The target is a DUF3016 domain-containing protein from Neoroseomonas.

Target sequence: MRAVLSIAATGIAGLVAAGPAQAEVRVTFVNPQSFADANLYAARPADQTSPTLVGLRRIFERIGQDLPPGQVLLIEVLDVDLAGYFPPWQVPNPSIRVMEPTTWPRIRLRYSLSQEGRVVASGEETLTDMTYLQRPEAVRSGAPLRFEEPMLLDWFADRFGTAGRLTRR

Starting binder sequence: GKKSKVFKLADDPSLKVDVVAFINPDDEDEYTFNFIVRDSSGSGIEKPLKDLEKYIASVKDKKEKKLLKKALKQVKQYLKQKQ

The two are predicted to dock like this:
């Protein structure tokens, strides 16, 4: 049995003894009630249990399943600004979310990737997709996070440089 | 999620408005409508709006139809404010 050290908490300094496992992704939403626009369904703040943020967490967990065994990816989401916006005069139920070419999705995050307890990559960046309406599969999709998921997939492939390797595993 | 509904997609690529409806997972009686608006100015909006009105008239579920009519009013308000 191999022990796998996971770094958690602020500064990625925590120590966790674990057995060998599939890649692990941990997602933390930092102060989600302050996010710019993180609720697909209403013009109100989100929290850790909101369906939108639960959905985002699941996307990160899915894309992280392609990491090599023994890797731990820690993601701290610092801001979410979903594609589109709620016009300020709209009334609830039904809410209307308007998607314009200028209201592209944005997610600011911090990440740390470790391999067997050693940090091998880290950073903070803002992800954007300024051409999100030029993705026909997303435009025609009925999936709730149809514009954010492709942006996150592209980011994962770009940042970890393993899109082909992840899909070939 | 597969709780969203897609209604009225025209096969004319010049249309400026498209709509997808989502049901709020926390409240089955709440709807959120996504409108894709590529250009809200001038002519070219009337036909997509008429097509949407025809679709709404064909909806059998009375509760869904009522919500769609309310959403259409808000879309028209949005478009008026953009002029």
């Amino acid at each position: 049995m191999r022990a796998v050290l996971s770094i958690a908490a602020t500064g990625i300094a925590g120590l966790v003894a674990a057995g060998p496992a599939q890649a692990e992704v941990r997602v933390t939403f930092v102060n989600p009630q302050s996010f710019a626009d993180a609720n697909l369904y209403a013009a109100r703040p989100a929290d850790q249990t909101s369906p939108t943020l639960v959905g985002l967490r699941r996307i990160f967990e899915r894309i992280g399943q392609d990491l090599p065994p023994g890797q731990v990816l820690l993601i701290e989401v610092l801001d979410v600004d979903l594609a589109g916006y709620f016009p300020p005069w709209q009334v609830p139920n039904p809410s209307i979310r308007v998607m314009e070419p200028t209201t592209w999705p944005r997610i600011r995050l911090r990440y740390s990737l470790s391999q067997e307890g050693r940090v091998v990559a880290s950073g903070e960046e803002t992800l954007t997709d300024m051409t999100y309406l030029q993705r026909p599969e997303a435009v025609r999709s009925g999936a709730p996070l149809r514009f954010e998921e492709p942006m996150l997939l592209d980011w994962f492939a770009d940042r970890f440089g393993t899109a082909g390797r992840l899909t070939r595993r | 999620g597969k709780k969203s509904k897609v209604f009225k997609l025209a096969d004319d690529p010049s249309l400026k408005v498209d709509v997808v409806a989502f049901i709020n997972p926390d409240d089955e009686d709440e709807y959120t409508f996504n409108f894709i608006v590529r250009d809200s100015s001038g002519s070219g909006i009337e036909k997509p709006l008429k097509d949407l009105e025809k679709y709404i008239a064909s909806v059998k579920d009375k509760k869904e139809k009522k919500l769609l009519k309310k959403a259409l009013k808000q879309v028209k308000q949005y478009l008026k404010q953009k002029q």

Every structure and binding effect described here is computed, and none has been measured.

## Variant 1

What does Phe22→Asn/Glu30→Asp/Gln77→Asn do to the starting binder? The combination is computed to be strongly unfavorable.

In the starting design, Phe22 rests against the target's Tyr41 and Gly142 to Pro144, Glu30 forms a salt bridge with target Arg44, and Gln77 touches target Trp89. The variant cannot be placed reliably on the target, so its contacts are unknown. Trading a large nonpolar ring for a small amide is one plausible cause.

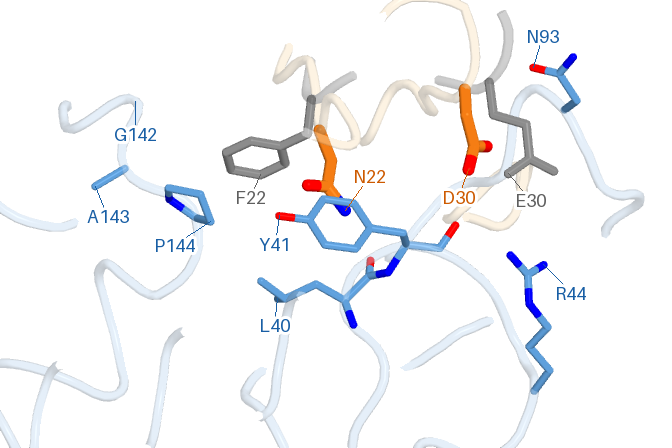
Phe22→Asn/Glu30→Asp is laid onto the earlier pose near target Tyr41, Arg44 and Pro144, with old side chains gray, new ones orange and target residues blue. In every panel, a dashed line is a polar contact in that particular model; only those that persist from model to model count as bonds in the text.

## Variant 2

How does Ile23→Met/Asp26→Glu/Phe35→His/Gln74→Met fare? These swaps are computed to be unfavorable.

Met74 still lies against target Trp89 and Ile96, but cannot make glutamine's hydrogen bonds to the backbone of Val91 and Pro94. His35 keeps the backbone pairing with target Arg97 and Met99, while setting a more polar ring against Ile96. Either change could be costly. Contacts at binder positions 23 and 26 stay the same.

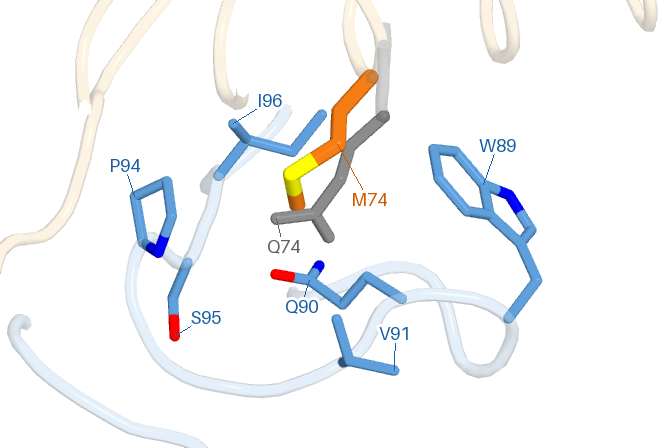
Gln74→Met is shown with target Trp89, Val91, Pro94 and Ile96.

## Variant 3

What follows from Ile23→Val/Tyr31→Asn/Phe35→Glu? The effect is computed to be very unfavorable.

Tyr31 and Phe35 belong to the binder's third strand, which pairs with the target strand running from Ser95 to Met99, whereas Ile23 only grazes target Tyr41. No dependable complex emerges. Putting a charge beside the target's nonpolar Ile96 may be the problem, since burying a carboxylate strips it of water.

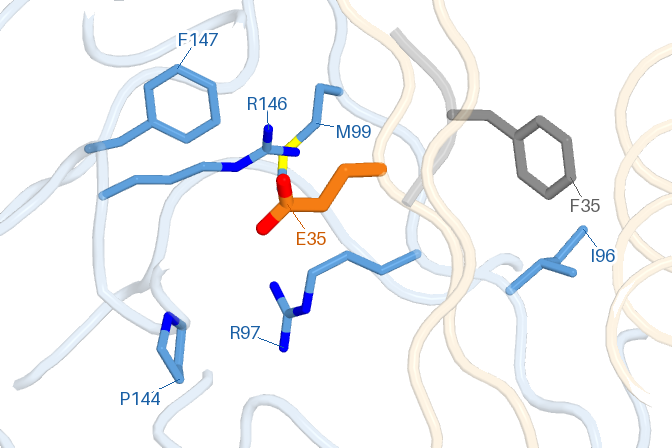
Phe35→Glu is laid onto the earlier pose near target Ile96, Arg97 and Met99.

## Variant 4

And Pro25→Asp/Phe33→Pro/Lys70→Leu/Ala71→Val? This set is computed to be highly unfavorable.

Originally, Pro25 touches target Tyr41 and Pro51, while Phe33, Lys70 and, marginally, Ala71 meet target Pro94. The variant's position is uncertain. Phe33 also pairs through its backbone with target Ser95 and Arg97, and proline lacks the backbone NH for this, so it probably disrupts the shared sheet.

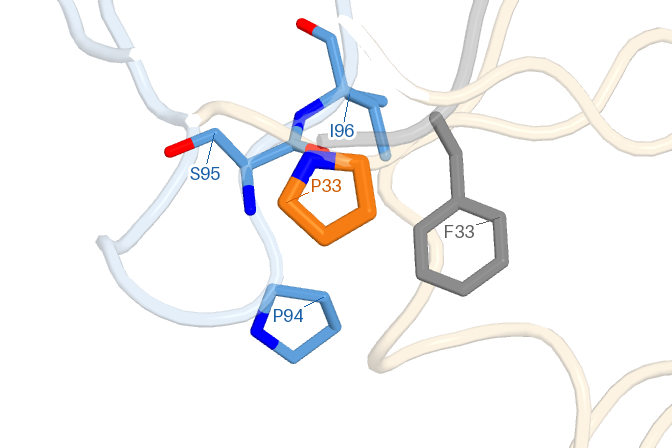
Phe33→Pro is laid onto the earlier pose beside target Pro94, Ser95 and Ile96.

## Variant 5

How does the binder respond to Phe22→Leu/Glu30→Ile/Phe35→Gln? Together they are computed to be strongly unfavorable.

The swaps remove the ring beside target Tyr41, the charge that pairs with Arg44 and the nonpolar cover over Ile96. Any of these losses could matter, and the model offers no trustworthy arrangement to help separate them.

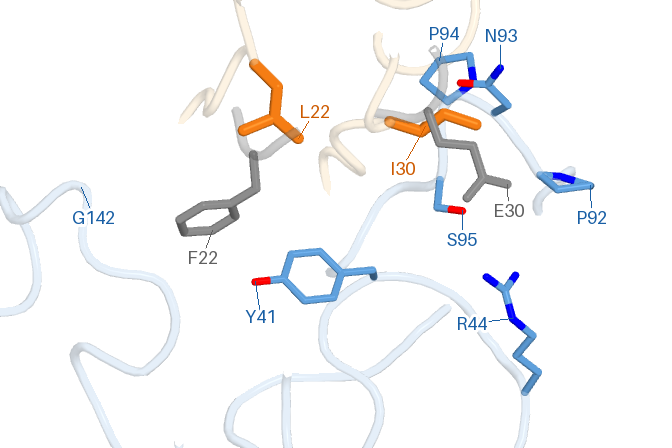
Phe22→Leu/Glu30→Ile is laid onto the earlier pose near target Tyr41, Arg44 and Gly142.

## Variant 6

What comes of Glu30→Ser/Lys70→Trp/Gln74→Val? The result is computed to be unfavorable by a wide margin.

Serine cannot form the salt bridge with target Arg44, and valine cannot supply Gln74's side-chain hydrogen bonds. Tryptophan also adds bulk where Lys70 meets target Pro94. These explanations come from chemistry alone, because the variant finds no convincing place on the target.

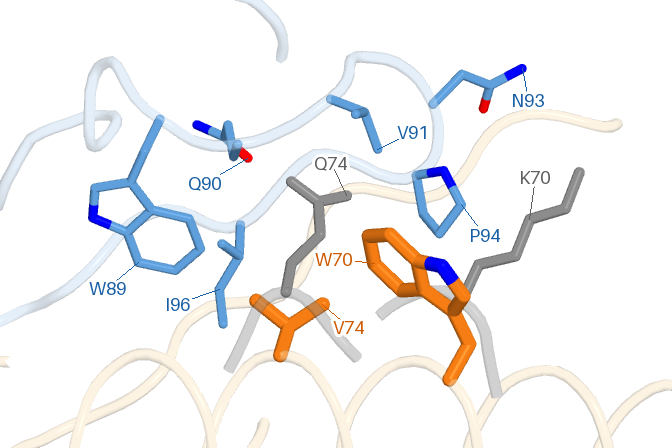
Gln74→Val/Lys70→Trp is shown with target Trp89, Val91, Pro94 and Ile96.

## Variant 7

What happens with Lys8→Pro/Asn34→Asp/Tyr55→Lys? The trio is computed to be favorable, and this variant becomes the current lead.

Asp34, on the binder's third strand, keeps asparagine's contacts with target Arg97 and Met99 and adds a salt bridge to Arg146. A negative charge of similar shape suits a spot near arginines, making it the likeliest contributor. Binder positions 8 and 55 have no lasting target contact before or after, though they could act through the fold.

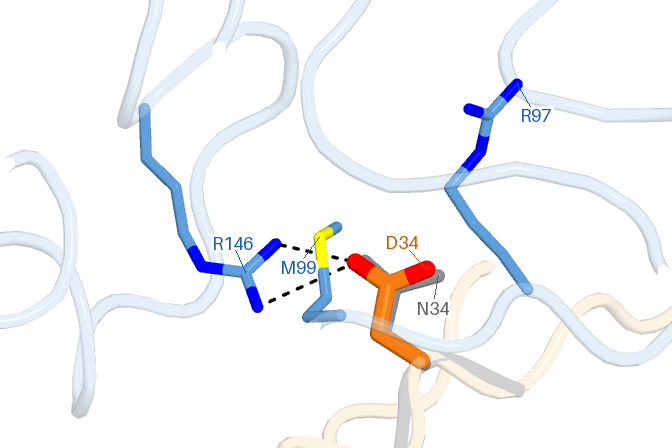
Asn34→Asp is shown with target Arg97, Met99 and Arg146.

## Variant 8

How does Pro25→Tyr/Thr32→Trp/Val37→Ile/Tyr78→Ile compare with the current lead? It is computed to be unfavorable.

Tyr25 loses proline's contacts with target Tyr41 and Pro51. Trp32 still touches Tyr41, but gives up threonine's hydrogen bond to its backbone and the contacts with Phe86 and Ser95, suggesting that the site suits a small residue. Ile78 trades target Tyr85 and Trp89 for Pro87, Ile96 and Val98. Ile37 newly reaches target Val98 and Glu100, apparently without making up the difference.

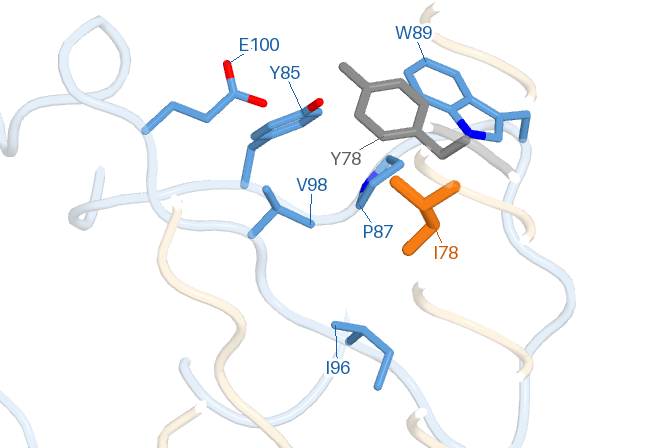
Tyr78→Ile is shown with target Tyr85, Trp89, Ile96 and Val98.

## Variant 9

What is the effect of Ala21→Leu/Tyr31→Ala/Phe35→Leu/Arg38→Val? These swaps are computed to be favorable and join those of variant 7 in the current lead.

Leu35 preserves the strand pairing and the contact with target Ile96. Histidine, glutamate and glutamine here all came in poorer variants, which suggests that nonpolar character matters more than a ring. Ala31 keeps its backbone pairing with target Ser95 and now nestles against Pro94, which Leu21 also brushes. Val38 drops arginine's contact with target Val139. No single swap can take the credit.

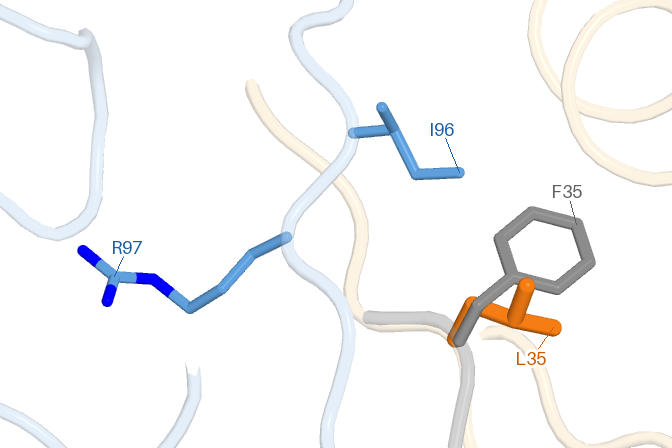
Phe35→Leu is shown with target Ile96 and Arg97.

## Variant 10

Where does Ile36→Val/Ser40→Gln/Gln77→Lys leave the design? Against the current lead, the change is computed to be unfavorable.

Val36, though smaller, still touches target Met99. Gln40 comes faintly within reach of target Glu100 and Pro101, and Lys77 makes fuller contact with Trp89 than glutamine did. The contacts do not explain the decline.

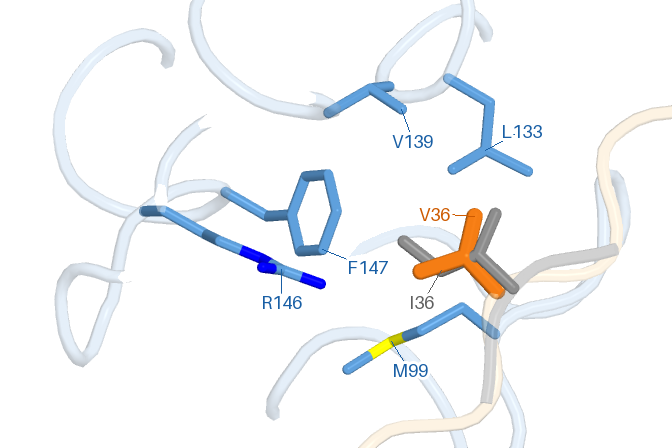
Ile36→Val is shown with target Met99, Leu133 and Val139.

## Variant 11

What about Val20→Ala/Phe22→Val/Ser43→Lys/Leu67→Phe? This variant is computed to be unfavorable.

Two side chains on the binder's second strand shrink. Ala20 loses target Gly142 and only skims Arg146, while Val22 keeps Tyr41 but no longer reaches Ala143 or Pro144. That target loop probably needs more nonpolar bulk against it. Phe67 retains leucine's contacts with target Asn93 and Pro94, and position 43 stays clear of the target.

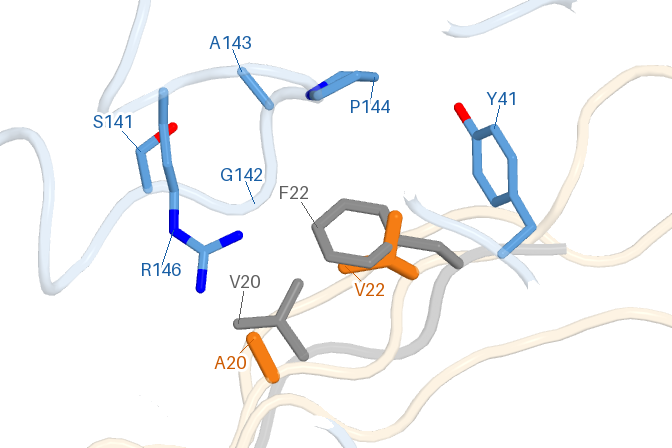
Phe22→Val/Val20→Ala is shown with target Tyr41, Gly142, Pro144 and Arg146.

## Variant 12

How does Pro8→Ala/Asp26→Trp/Glu30→Gln/Tyr78→Val turn out? It is computed to be sharply unfavorable.

Uncharged Gln30 loses the salt bridge with target Arg44 and most of its hold on Tyr41 and Ala42. Val78 still meets target Trp89 and Val98, but has no hydroxyl to bond with Glu100. These lost polar links are likely contributors. Trp26 keeps the contact with target Pro51, although binder Pro25 loses it, and position 8 remains off the interface.

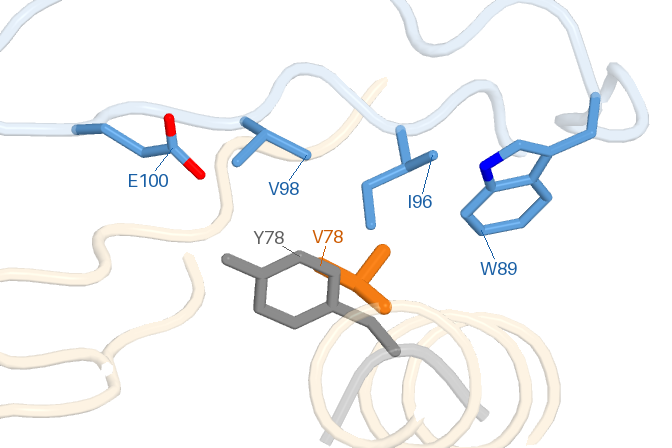
Tyr78→Val is shown with target Trp89, Val98 and Glu100.

## Variant 13

What does Phe22→Val/Gln77→Lys/Leu79→Val bring? The outcome is computed to be unfavorable.

As in variant 11, Val22 falls short of target Ala143 and Pro144, which strengthens the case for phenylalanine. However, Lys77, again lying against target Trp89, was also in the poorer variant 10, so it may share the blame. Position 79 makes no regular target contact with either residue.

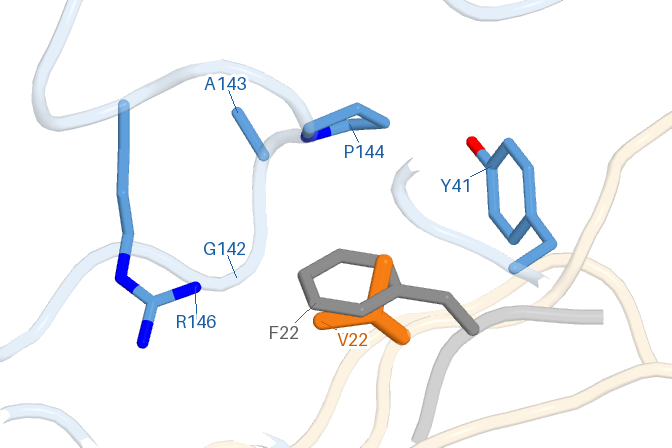
Phe22→Val is shown with target Tyr41, Ala143 and Pro144.

## Variant 14

What results from Ser4→Val/Ala31→Leu/Leu67→Ile/Lys82→Glu? The swaps are computed to be heavily unfavorable.

Lys82, on the binder's second helix, formed a salt bridge with target Glu100. Glu82 instead brings two negative charges together, which should repel. Ile67 also loses leucine's contacts with target Asn93 and Pro94. These costs seem to outweigh Val4's new contact with target Gly142 and Leu31's added backbone hydrogen bond to Asn93.

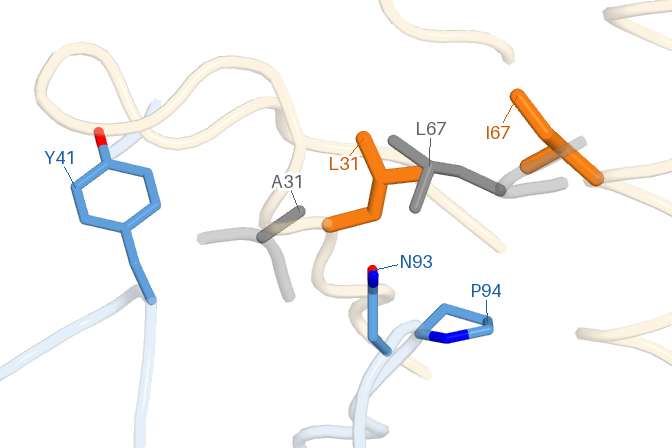
Ala31→Leu/Leu67→Ile is shown with target Tyr41, Asn93 and Pro94.

## Variant 15

How does the current lead take Val6→Ala/Val20→Ile/Glu30→Asp/Phe33→Leu? The combination is computed to be unfavorable.

Ala6 and Ile20 both lose contact with target Gly142. The shorter Asp30 holds the salt bridge with target Arg44 but leaves Tyr41 and Ala42. Leu33 maintains the strand pairing and still meets target Ile96, yet no longer covers Pro94 and Ser95. Several small losses of fit may add up.

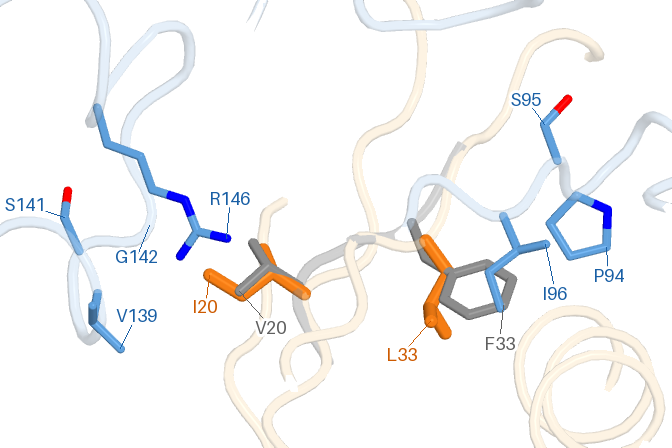
Phe33→Leu/Val20→Ile is shown with target Pro94, Ile96, Gly142 and Arg146.

## Variant 16

What does Lys3→Tyr/Ala10→Gly/Leu21→Trp do? This set is computed to be unfavorable.

None of the new residues stays in contact with the target, and the old ones offered only Ala10's light touch on target Arg140 and Leu21's on Pro94. Elsewhere, binder Val6, Asp29 and Ala31 lose their links to target Gly142, Asn93 and Pro94, respectively. The effect may be indirect, with bulky tryptophan or flexible glycine shifting the binder's fold.

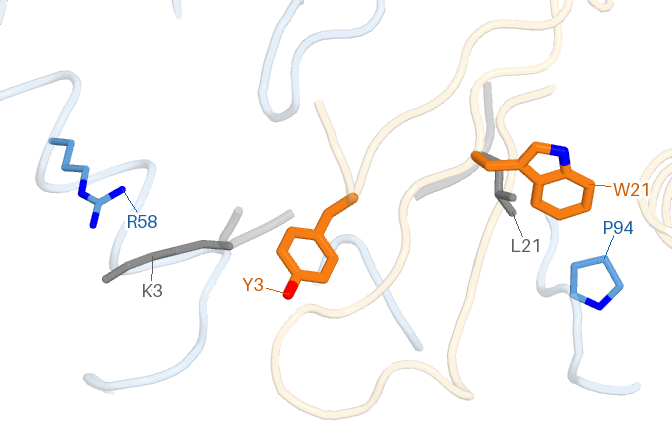
Leu21→Trp/Lys3→Tyr is shown with target Arg58 and Pro94.

## What the target wants

The best design overall is variant 9, computed to be far more favorable than the start, with a confidently predicted interface. It carries Lys8→Pro/Ala21→Leu/Tyr31→Ala/Asn34→Asp/Phe35→Leu/Arg38→Val/Tyr55→Lys.

Final binder sequence: GKKSKVFPLADDPSLKVDVVLFINPDDEDEATFDLIVVDSSGSGIEKPLKDLEKKIASVKDKKEKKLLKKALKQVKQYLKQKQ

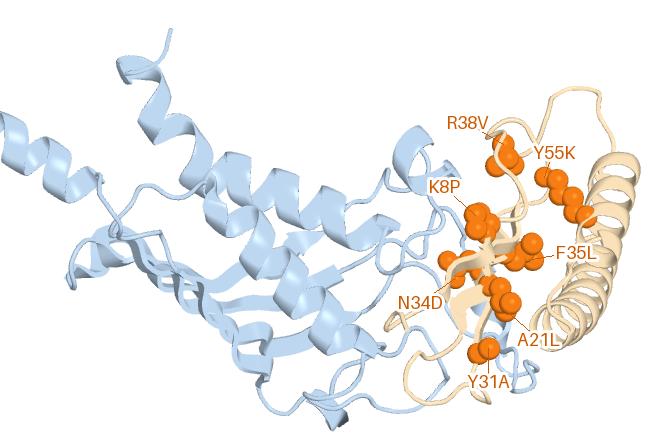
The whole final complex shows the target in pale blue, the binder in pale orange and the side chains that differ from the start as orange spheres.

Because the swaps came in groups, preferences at single positions are inferences. The predictions favor a binder strand, positions 31 to 35, whose backbone pairs with target Ser95, Arg97 and Met99. Along it, they favor a small alanine at 31 and phenylalanine at 33 against target Pro94, a compact threonine at 32, and nonpolar leucine at 35 against Ile96.

Around that strand, they favor phenylalanine at 22 to span target Tyr41 and Pro144, valines at 6 and 20 against Gly142, and leucine at 67 beside Pro94. The preferred charges are complementary: binder Glu30 with target Arg44, Asp34 with Arg146, and Lys82 with Glu100. Binder Gln74 and Tyr78 combine packing with hydrogen bonds, to the target's Pro94 backbone and Glu100, respectively.

The predictions argue against proline in the pairing strand, polar residues at 35, smaller side chains at 22, loss of the charge at 30, and a negative charge facing target Glu100.